# Reviewing a minibinder against a Bacillus glutaredoxin family protein

A cysteine, the first of the closely spaced pair typical of glutaredoxins, marks the binding site on this glutaredoxin family protein from Bacillus. The binder is a 75-residue miniprotein. Nothing here has been assayed, and all structures and effects on binding are a model's predictions.

Target sequence: MNKQITLYGHNGCSFCVKAKKWFEENRIDYINKDVTDEHARKEFEAYNADGIPLFVIKDNDKQTEEKIIGFTTTKLVEALSK

Starting binder: GPKETNLVLAVDNEEAGALALVPILETDSLETLKKKALAGLRRVSKPPKGELFEVRVMDYKKGKYVGPPLIIENQ

Backbone model:
């Protein structure tokens, strides 16, 4: 697929767990970055996001980046359909 | 100035599908934490007036909740 998805999250976050399950059930590849890891946490903090999960979706063809805070299937389907 | 801890206030927002994370300082009083939690929730949603919601404390280096949840009201 022409999109790279990175999920910043945390195993204690039920929304993050639901997102991972949804990606896996739909066979959507993603990069998981757990904010308990110092390197991933510094990346996450640099986005100034107010919460988790944070999805960073890079469109390799258009060279664009979209940031989405929070998991709902509606938000993810819309972002991935662009 | 006050030092941050490894702890954050974690505020569930089911409508947004998000957990808002609000830093905790060593000097934060309980009243300050409740104000910060409400401000955090309002940034990610528009909570109904008078609704109660849970706020938990998370040690984000360990990825675990600590202590009992705080119950606050959106006035």
């Amino acid at each position: 697929m022409n999109k790279q998805i990175t999920l910043y999250g945390h195993n204690g976050c039920s929304f993050c767990v639901k997102a991972k399950k949804w990606f896996e059930e739909n066979r959507i590849d993603y990069i998981n970055k757990d904010v308990t890891d110092e390197h991933a946490r510094k990346e996450f903090e640099a986005y100034n996001a107010d919460g988790i999960p944070l999805f960073v979706i890079k469109d390799n063809d258009k060279q664009t980046e979209e940031k989405i805070i929070g998991f709902t299937t509606t938000k993810l389907v819309e972002a991935l359909s662009k | 100035g006050p030092k941050e801890t490894n702890l954050v206030l974690a505020v569930d927002n089911e409508e947004a599908g998000a957990l808002a994370l609000v830093p905790i300082l060593e000097t934060d009083s309980l009243e300050t934490l409740k104000k910060k939690a409400l401000a955090g929730l309002r940034r990610v949603s528009k909570p109904p007036k008078g609704e109660l919601f849970e706020v938990r404390v998370m040690d984000y280096k360990k990825g675990k909740y600590v202590g009992p949840p705080l119950i606050i009201e959106n006035q």

Each step mutates the best binder so far, the incumbent, and is judged against it.

## The pairing strand and the His10 patch

Step 1, p.Leu21Met, ranks about level with the start, which remains the incumbent. Both residues, in binder strand 2, make a backbone hydrogen bond with target Asp50 and rest against Ile52. Methionine gives up target Phe44, while binder Tyr60 picks up Val35, perhaps an even trade.

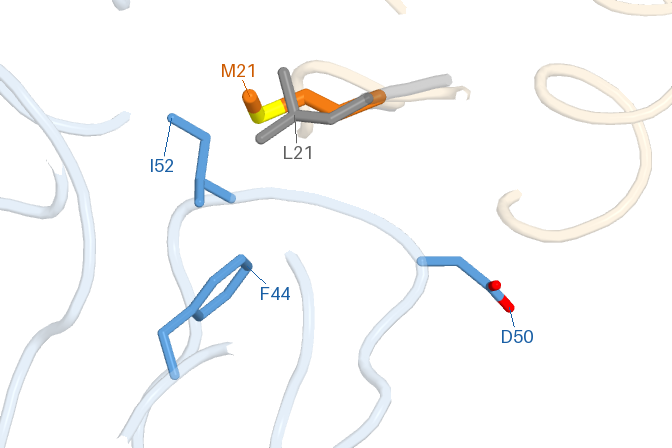
Binder p.Leu21Met, with the old side chain gray, the new one orange, and target Phe44, Asp50 and Ile52 blue. Throughout, dashed lines are the polar contacts of just the one model drawn; the description keeps to bonds found in a majority of the models.

Step 2, p.Met58Phe in strand 3, is expected to help and is carried forward. Methionine touches only target His10, whereas the ring also reaches Thr36, probably covering this patch more fully. Elsewhere, binder Glu14 gains a salt bridge to target Lys18, and binder Leu21 and Tyr60 meet target Gly51 and Val35, respectively.

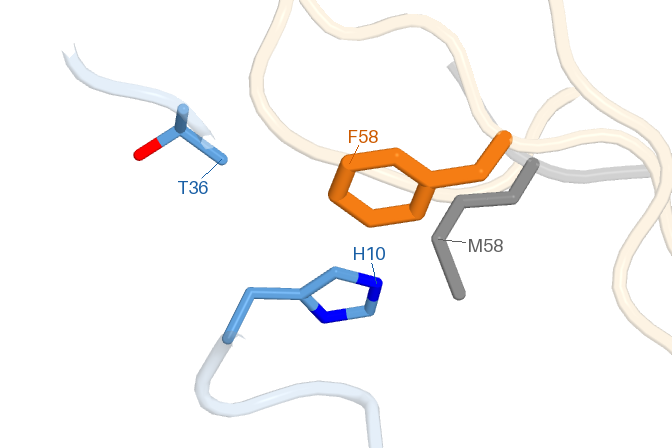
Binder p.Met58Phe beside target His10 and Thr36.

Step 3, p.Phe58Asp, ranks worse. Aspartate hydrogen-bonds to target His10 but gives up the ring's packing on His10 and Thr36, apparently a poor exchange. Binder Tyr65 also leaves target Gly12, and binder Lys61 comes up against the like-charged target Arg41.

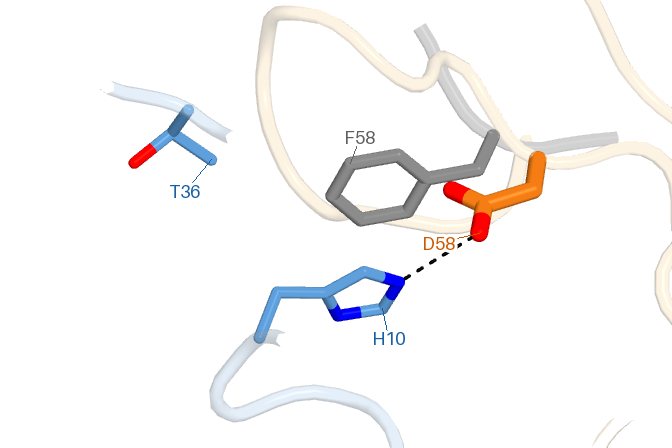
Binder p.Phe58Asp with target His10 and Thr36.

With p.Phe58Tyr in step 4, predicted affinity is lower, so Phe58 stays. Tyrosine lies against the same target His10 and Thr36, and the contacts do not explain the drop. Its hydroxyl may be costly to remove from water.

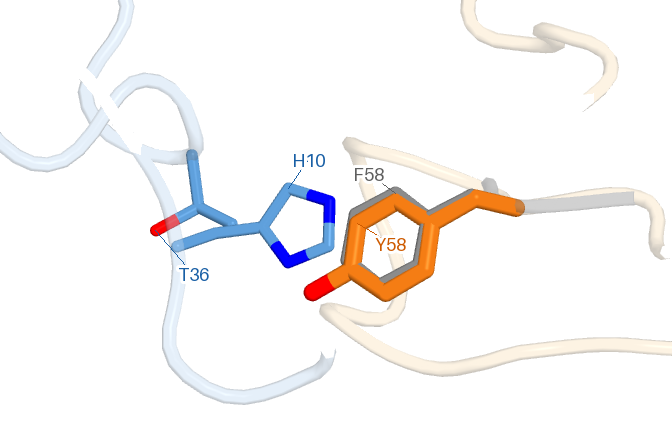
Target His10 and Thr36 around binder p.Phe58Tyr.

Step 5, p.Gly17Ile, ranks far worse. The glycine, in strand 2, shares a backbone hydrogen bond with target Phe71, and with isoleucine the model cannot place the binder reliably. A bulky, branched side chain plausibly keeps the backbones from approaching.

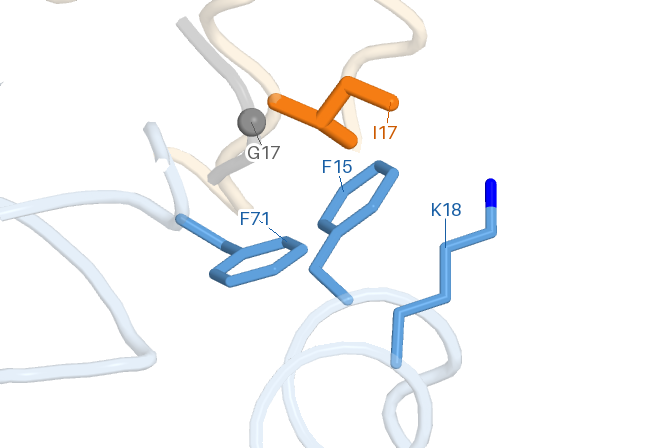
Binder p.Gly17Ile near target Phe15, Lys18 and Phe71.

## Around target Thr36 and the periphery

Step 6, p.Tyr60Glu in a binder loop, is expected to hurt and is dropped. Tyrosine lies across target Val35 and Arg41, while glutamate offers only a salt bridge to Arg41. Binder Leu21 also loses target Gly51. An ion pair competing with water seems worth less than the ring's packing.

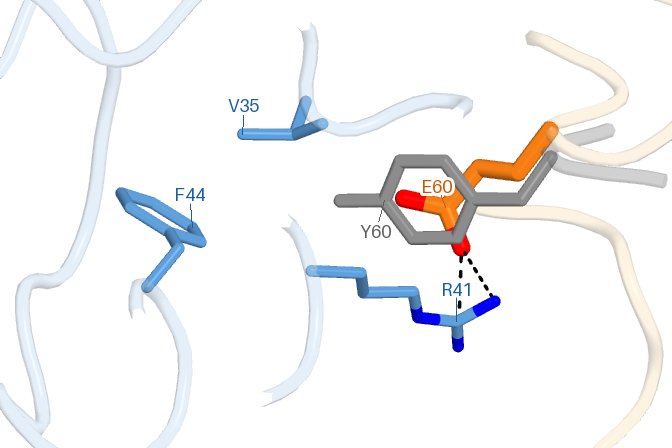
Binder p.Tyr60Glu with target Val35, Arg41 and Phe44.

Step 7 combines p.Gly63Arg and p.Leu70Phe; the result is predicted to bind far more tightly and becomes the incumbent. In strand 4, glycine only grazes target Thr36, but arginine lies against it and forms a hydrogen bond. Binder Tyr60 now reaches Thr36 too. Position 70, in strand 5, has no lasting target contact with either side chain. The visible changes center on Arg63, but neither mutation is tested alone, so the credit belongs to the pair.

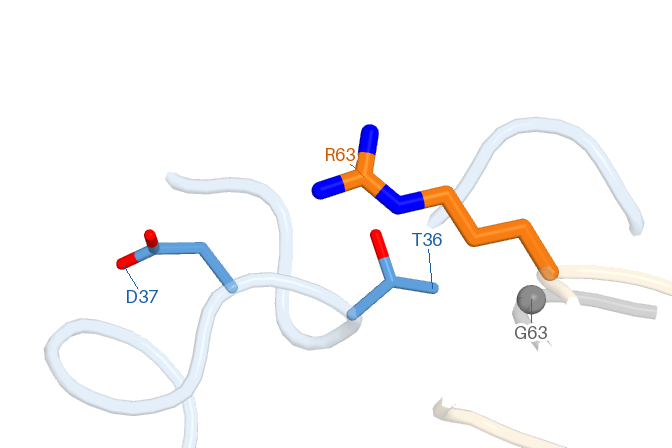
Binder p.Gly63Arg beside target Thr36 and Asp37.

Step 8, p.Lys46Ala, leaves predicted affinity essentially unchanged and is not kept. Neither residue at this loop position holds a target contact, which fits the result. Binder Leu19 gains a contact with target Phe15, without evident benefit.

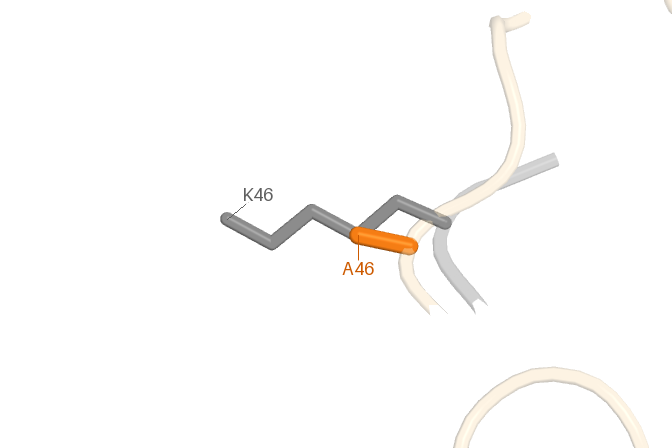
Binder p.Lys46Ala, with no target residue near enough to draw.

## The target's His10 and Asp50 loops

Step 9, p.Tyr65Ser in strand 4, is far inferior by the score. Tyrosine covers target Gly12 and hydrogen-bonds to its backbone. Serine does neither, and binder Phe58 loses target His10 as well. Glycine leaves a backbone open to a flat ring, and this ring may also steady Phe58.

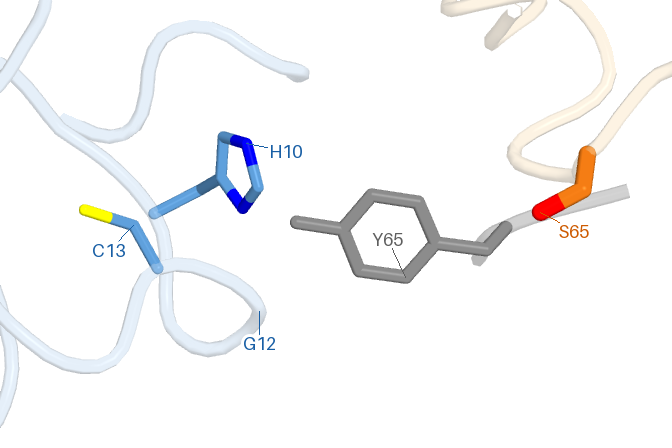
Binder p.Tyr65Ser with target His10, Gly12 and Cys13.

In step 10, p.Phe58His is predicted to bind much more weakly. Histidine keeps target His10 but loses Thr36. Aromaticity alone seems insufficient when the ring is smaller and more polar.

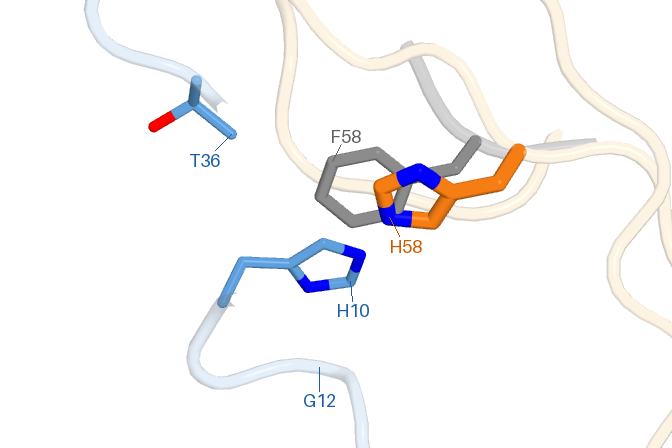
Target His10, Gly12 and Thr36 around binder p.Phe58His.

Step 11, p.Phe58Val, ranks far worse, and Phe58 again stays. No trustworthy arrangement of the complex emerges, so there are no new contacts to read. Valine is probably too short to span target His10 and Thr36. Together, the variants here suggest a need for both reach and a wholly nonpolar ring.

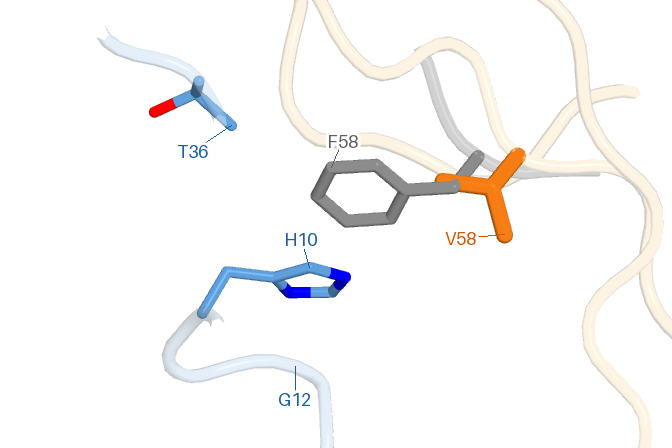
Binder p.Phe58Val near target His10, Gly12 and Thr36.

Step 12, p.Arg43Val in helix 1, lowers predicted affinity and is set aside. Valine still touches target Asp50 but cannot replace arginine's salt bridge, suggesting that charge matters here beyond simple contact.

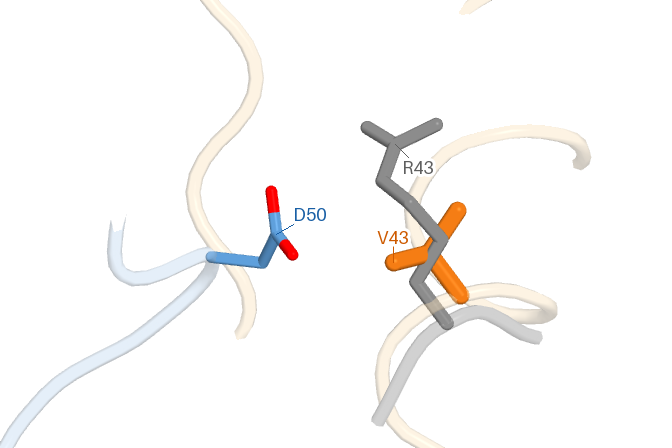
Binder p.Arg43Val beside target Asp50.

## The binder's interface tyrosines

Step 13, p.Tyr65His, is inferior by the score. Histidine only brushes target Gly12 and lacks tyrosine's hydrogen bond to it. Binder Arg63 also loses its hydrogen bond to target Thr36, although binder Leu19 gains Phe15. As with serine, insufficient reach is a likely cause.

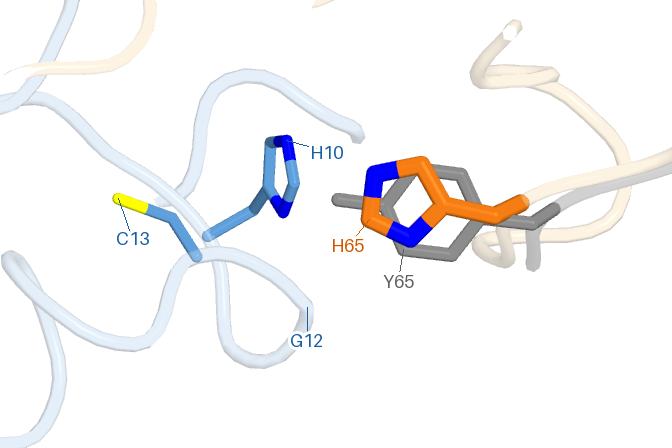
Binder p.Tyr65His with target His10, Gly12 and Cys13.

Step 14, p.Tyr60Phe, is expected to hurt, so both tyrosines remain. The ring still meets target Val35, Thr36 and Arg41, but the hydrogen bond from binder Arg63 to Thr36 disappears. The hydroxyl may help organize neighboring side chains, since it shows no bond of its own to the target.

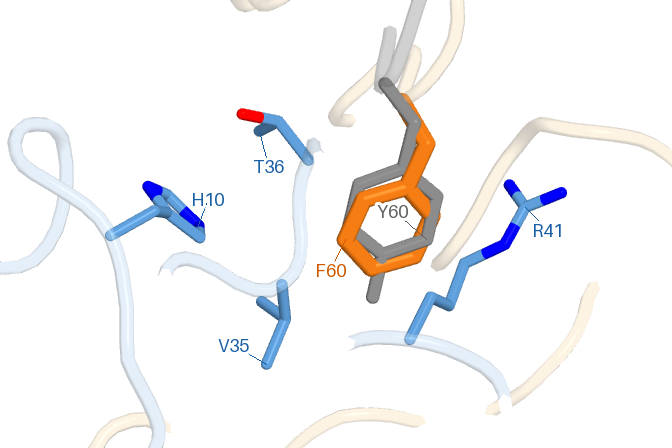
Target His10, Val35, Thr36 and Arg41 around binder p.Tyr60Phe.

## Binder strands 1 and 2

Step 15 pairs p.Ala18Phe with p.Leu19Ile, and predicted affinity is far lower, so neither is kept. Alanine lightly touches target Phe15, Ile52, Pro53, Ile69 and Gly70, whereas phenylalanine presses on Ile69 and Gly70. At binder position 19, isoleucine keeps target Cys13 and the backbone bond to Ile52, but its side chain trades Ile52 for Phe15. Crowding at 18, altered packing at 19, or both could be responsible.

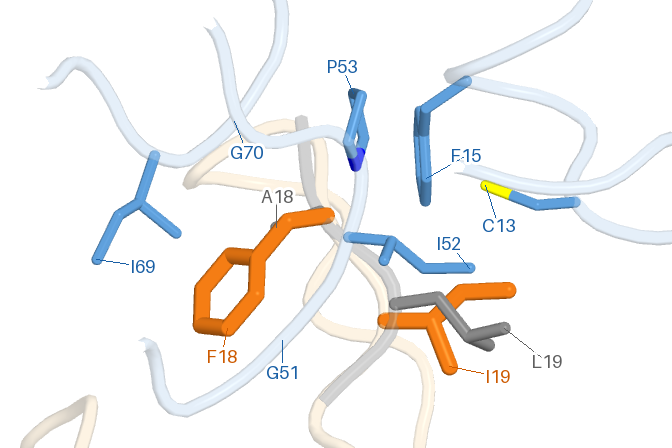
Binder p.Ala18Phe and p.Leu19Ile among target Cys13, Phe15, Gly51, Ile52, Pro53, Ile69 and Gly70.

Step 16, p.Asn13Ile in strand 1, ranks better and becomes the incumbent. Both side chains merely skim target Phe15. Binder Leu19 gains packing on that ring, while binder Ala16 loses its backbone hydrogen bond to target Lys75. A less polar neighbor may suit Phe15, but the contacts leave the gain largely unexplained, as the same Leu19 contact brings no benefit in step 8.

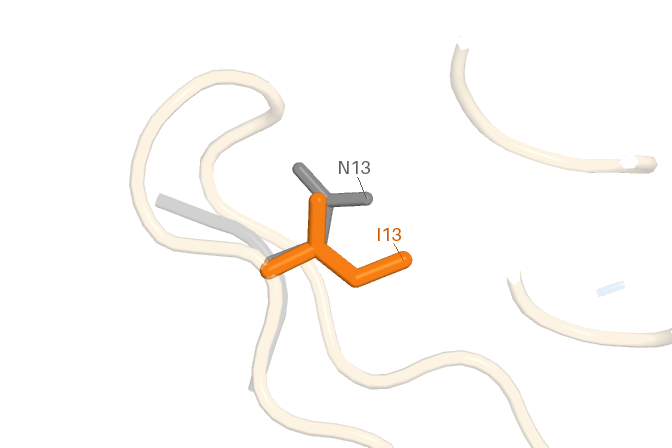
Binder p.Asn13Ile, with no target residue within drawing range.

Step 17, p.Ala20Arg, is predicted to bind more weakly and is dropped. Alanine sits at the fringe of target Asp50 and Gly51, and arginine lies against Asp50 with a new salt bridge. However, binder Arg43 and Val44 lose their packing on Asp50, binder Leu19 loses target Phe15, and binder Glu4 approaches the like-charged target Glu45. The new arginine appears to compete for an acid that already has a partner.

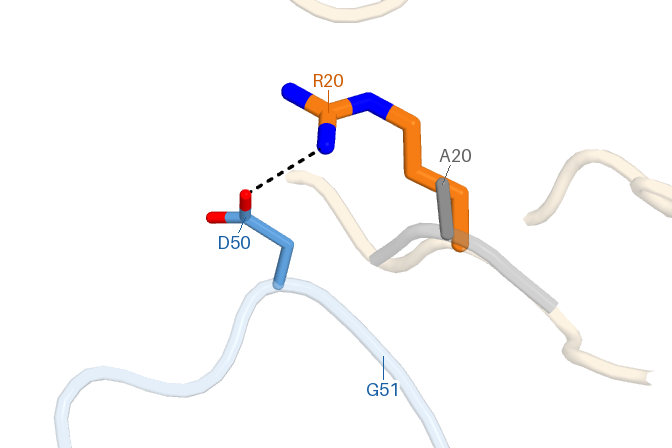
Binder p.Ala20Arg beside target Asp50 and Gly51.

## The whole interface

The best design is the incumbent from step 16. It carries p.Asn13Ile, p.Met58Phe, p.Gly63Arg and p.Leu70Phe, ranks far better than the start, and has a confidently predicted interface.

Final binder: GPKETNLVLAVDIEEAGALALVPILETDSLETLKKKALAGLRRVSKPPKGELFEVRVFDYKKRKYVGPPFIIENQ

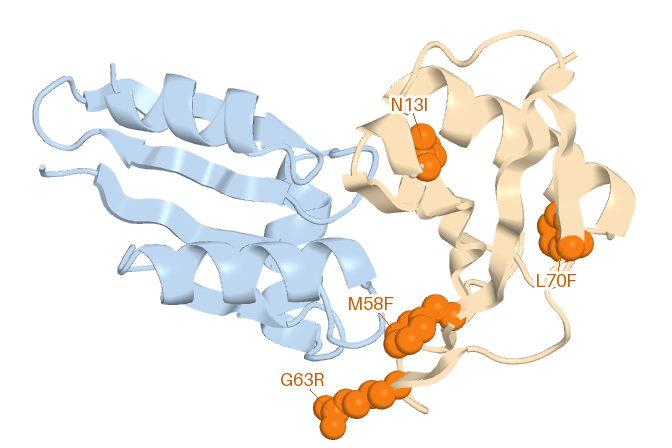
The final complex, with the target pale blue, the binder pale orange, and side chains that differ from the start as orange spheres.

The predictions favor a binder whose strand 2 forms backbone hydrogen bonds from Gly17, Leu19 and Leu21 to target Phe71, Ile52 and Asp50, respectively. The leucines also cover target Cys13, Phe15, Phe44 and Ile52, and methionine is tolerated at binder position 21. Nearby, isoleucine is preferred to asparagine at binder position 13, and binder Arg43 supplies the positive partner for target Asp50.

Across the neighboring loops, the predictions favor specific rings: binder Phe58 on target His10 and Thr36, binder Tyr60 on Val35, Thr36 and Arg41, and binder Tyr65 on Gly12. Binder Arg63, hydrogen-bonded to target Thr36, is favored in combination with Phe70.

They argue against bulk at binder position 17, phenylalanine at 18 together with isoleucine at 19, a competing arginine at 20, and loss of the charge at 43. At 58, 60 and 65, avoid small or acidic replacements, and do not assume that one aromatic ring can stand in for another.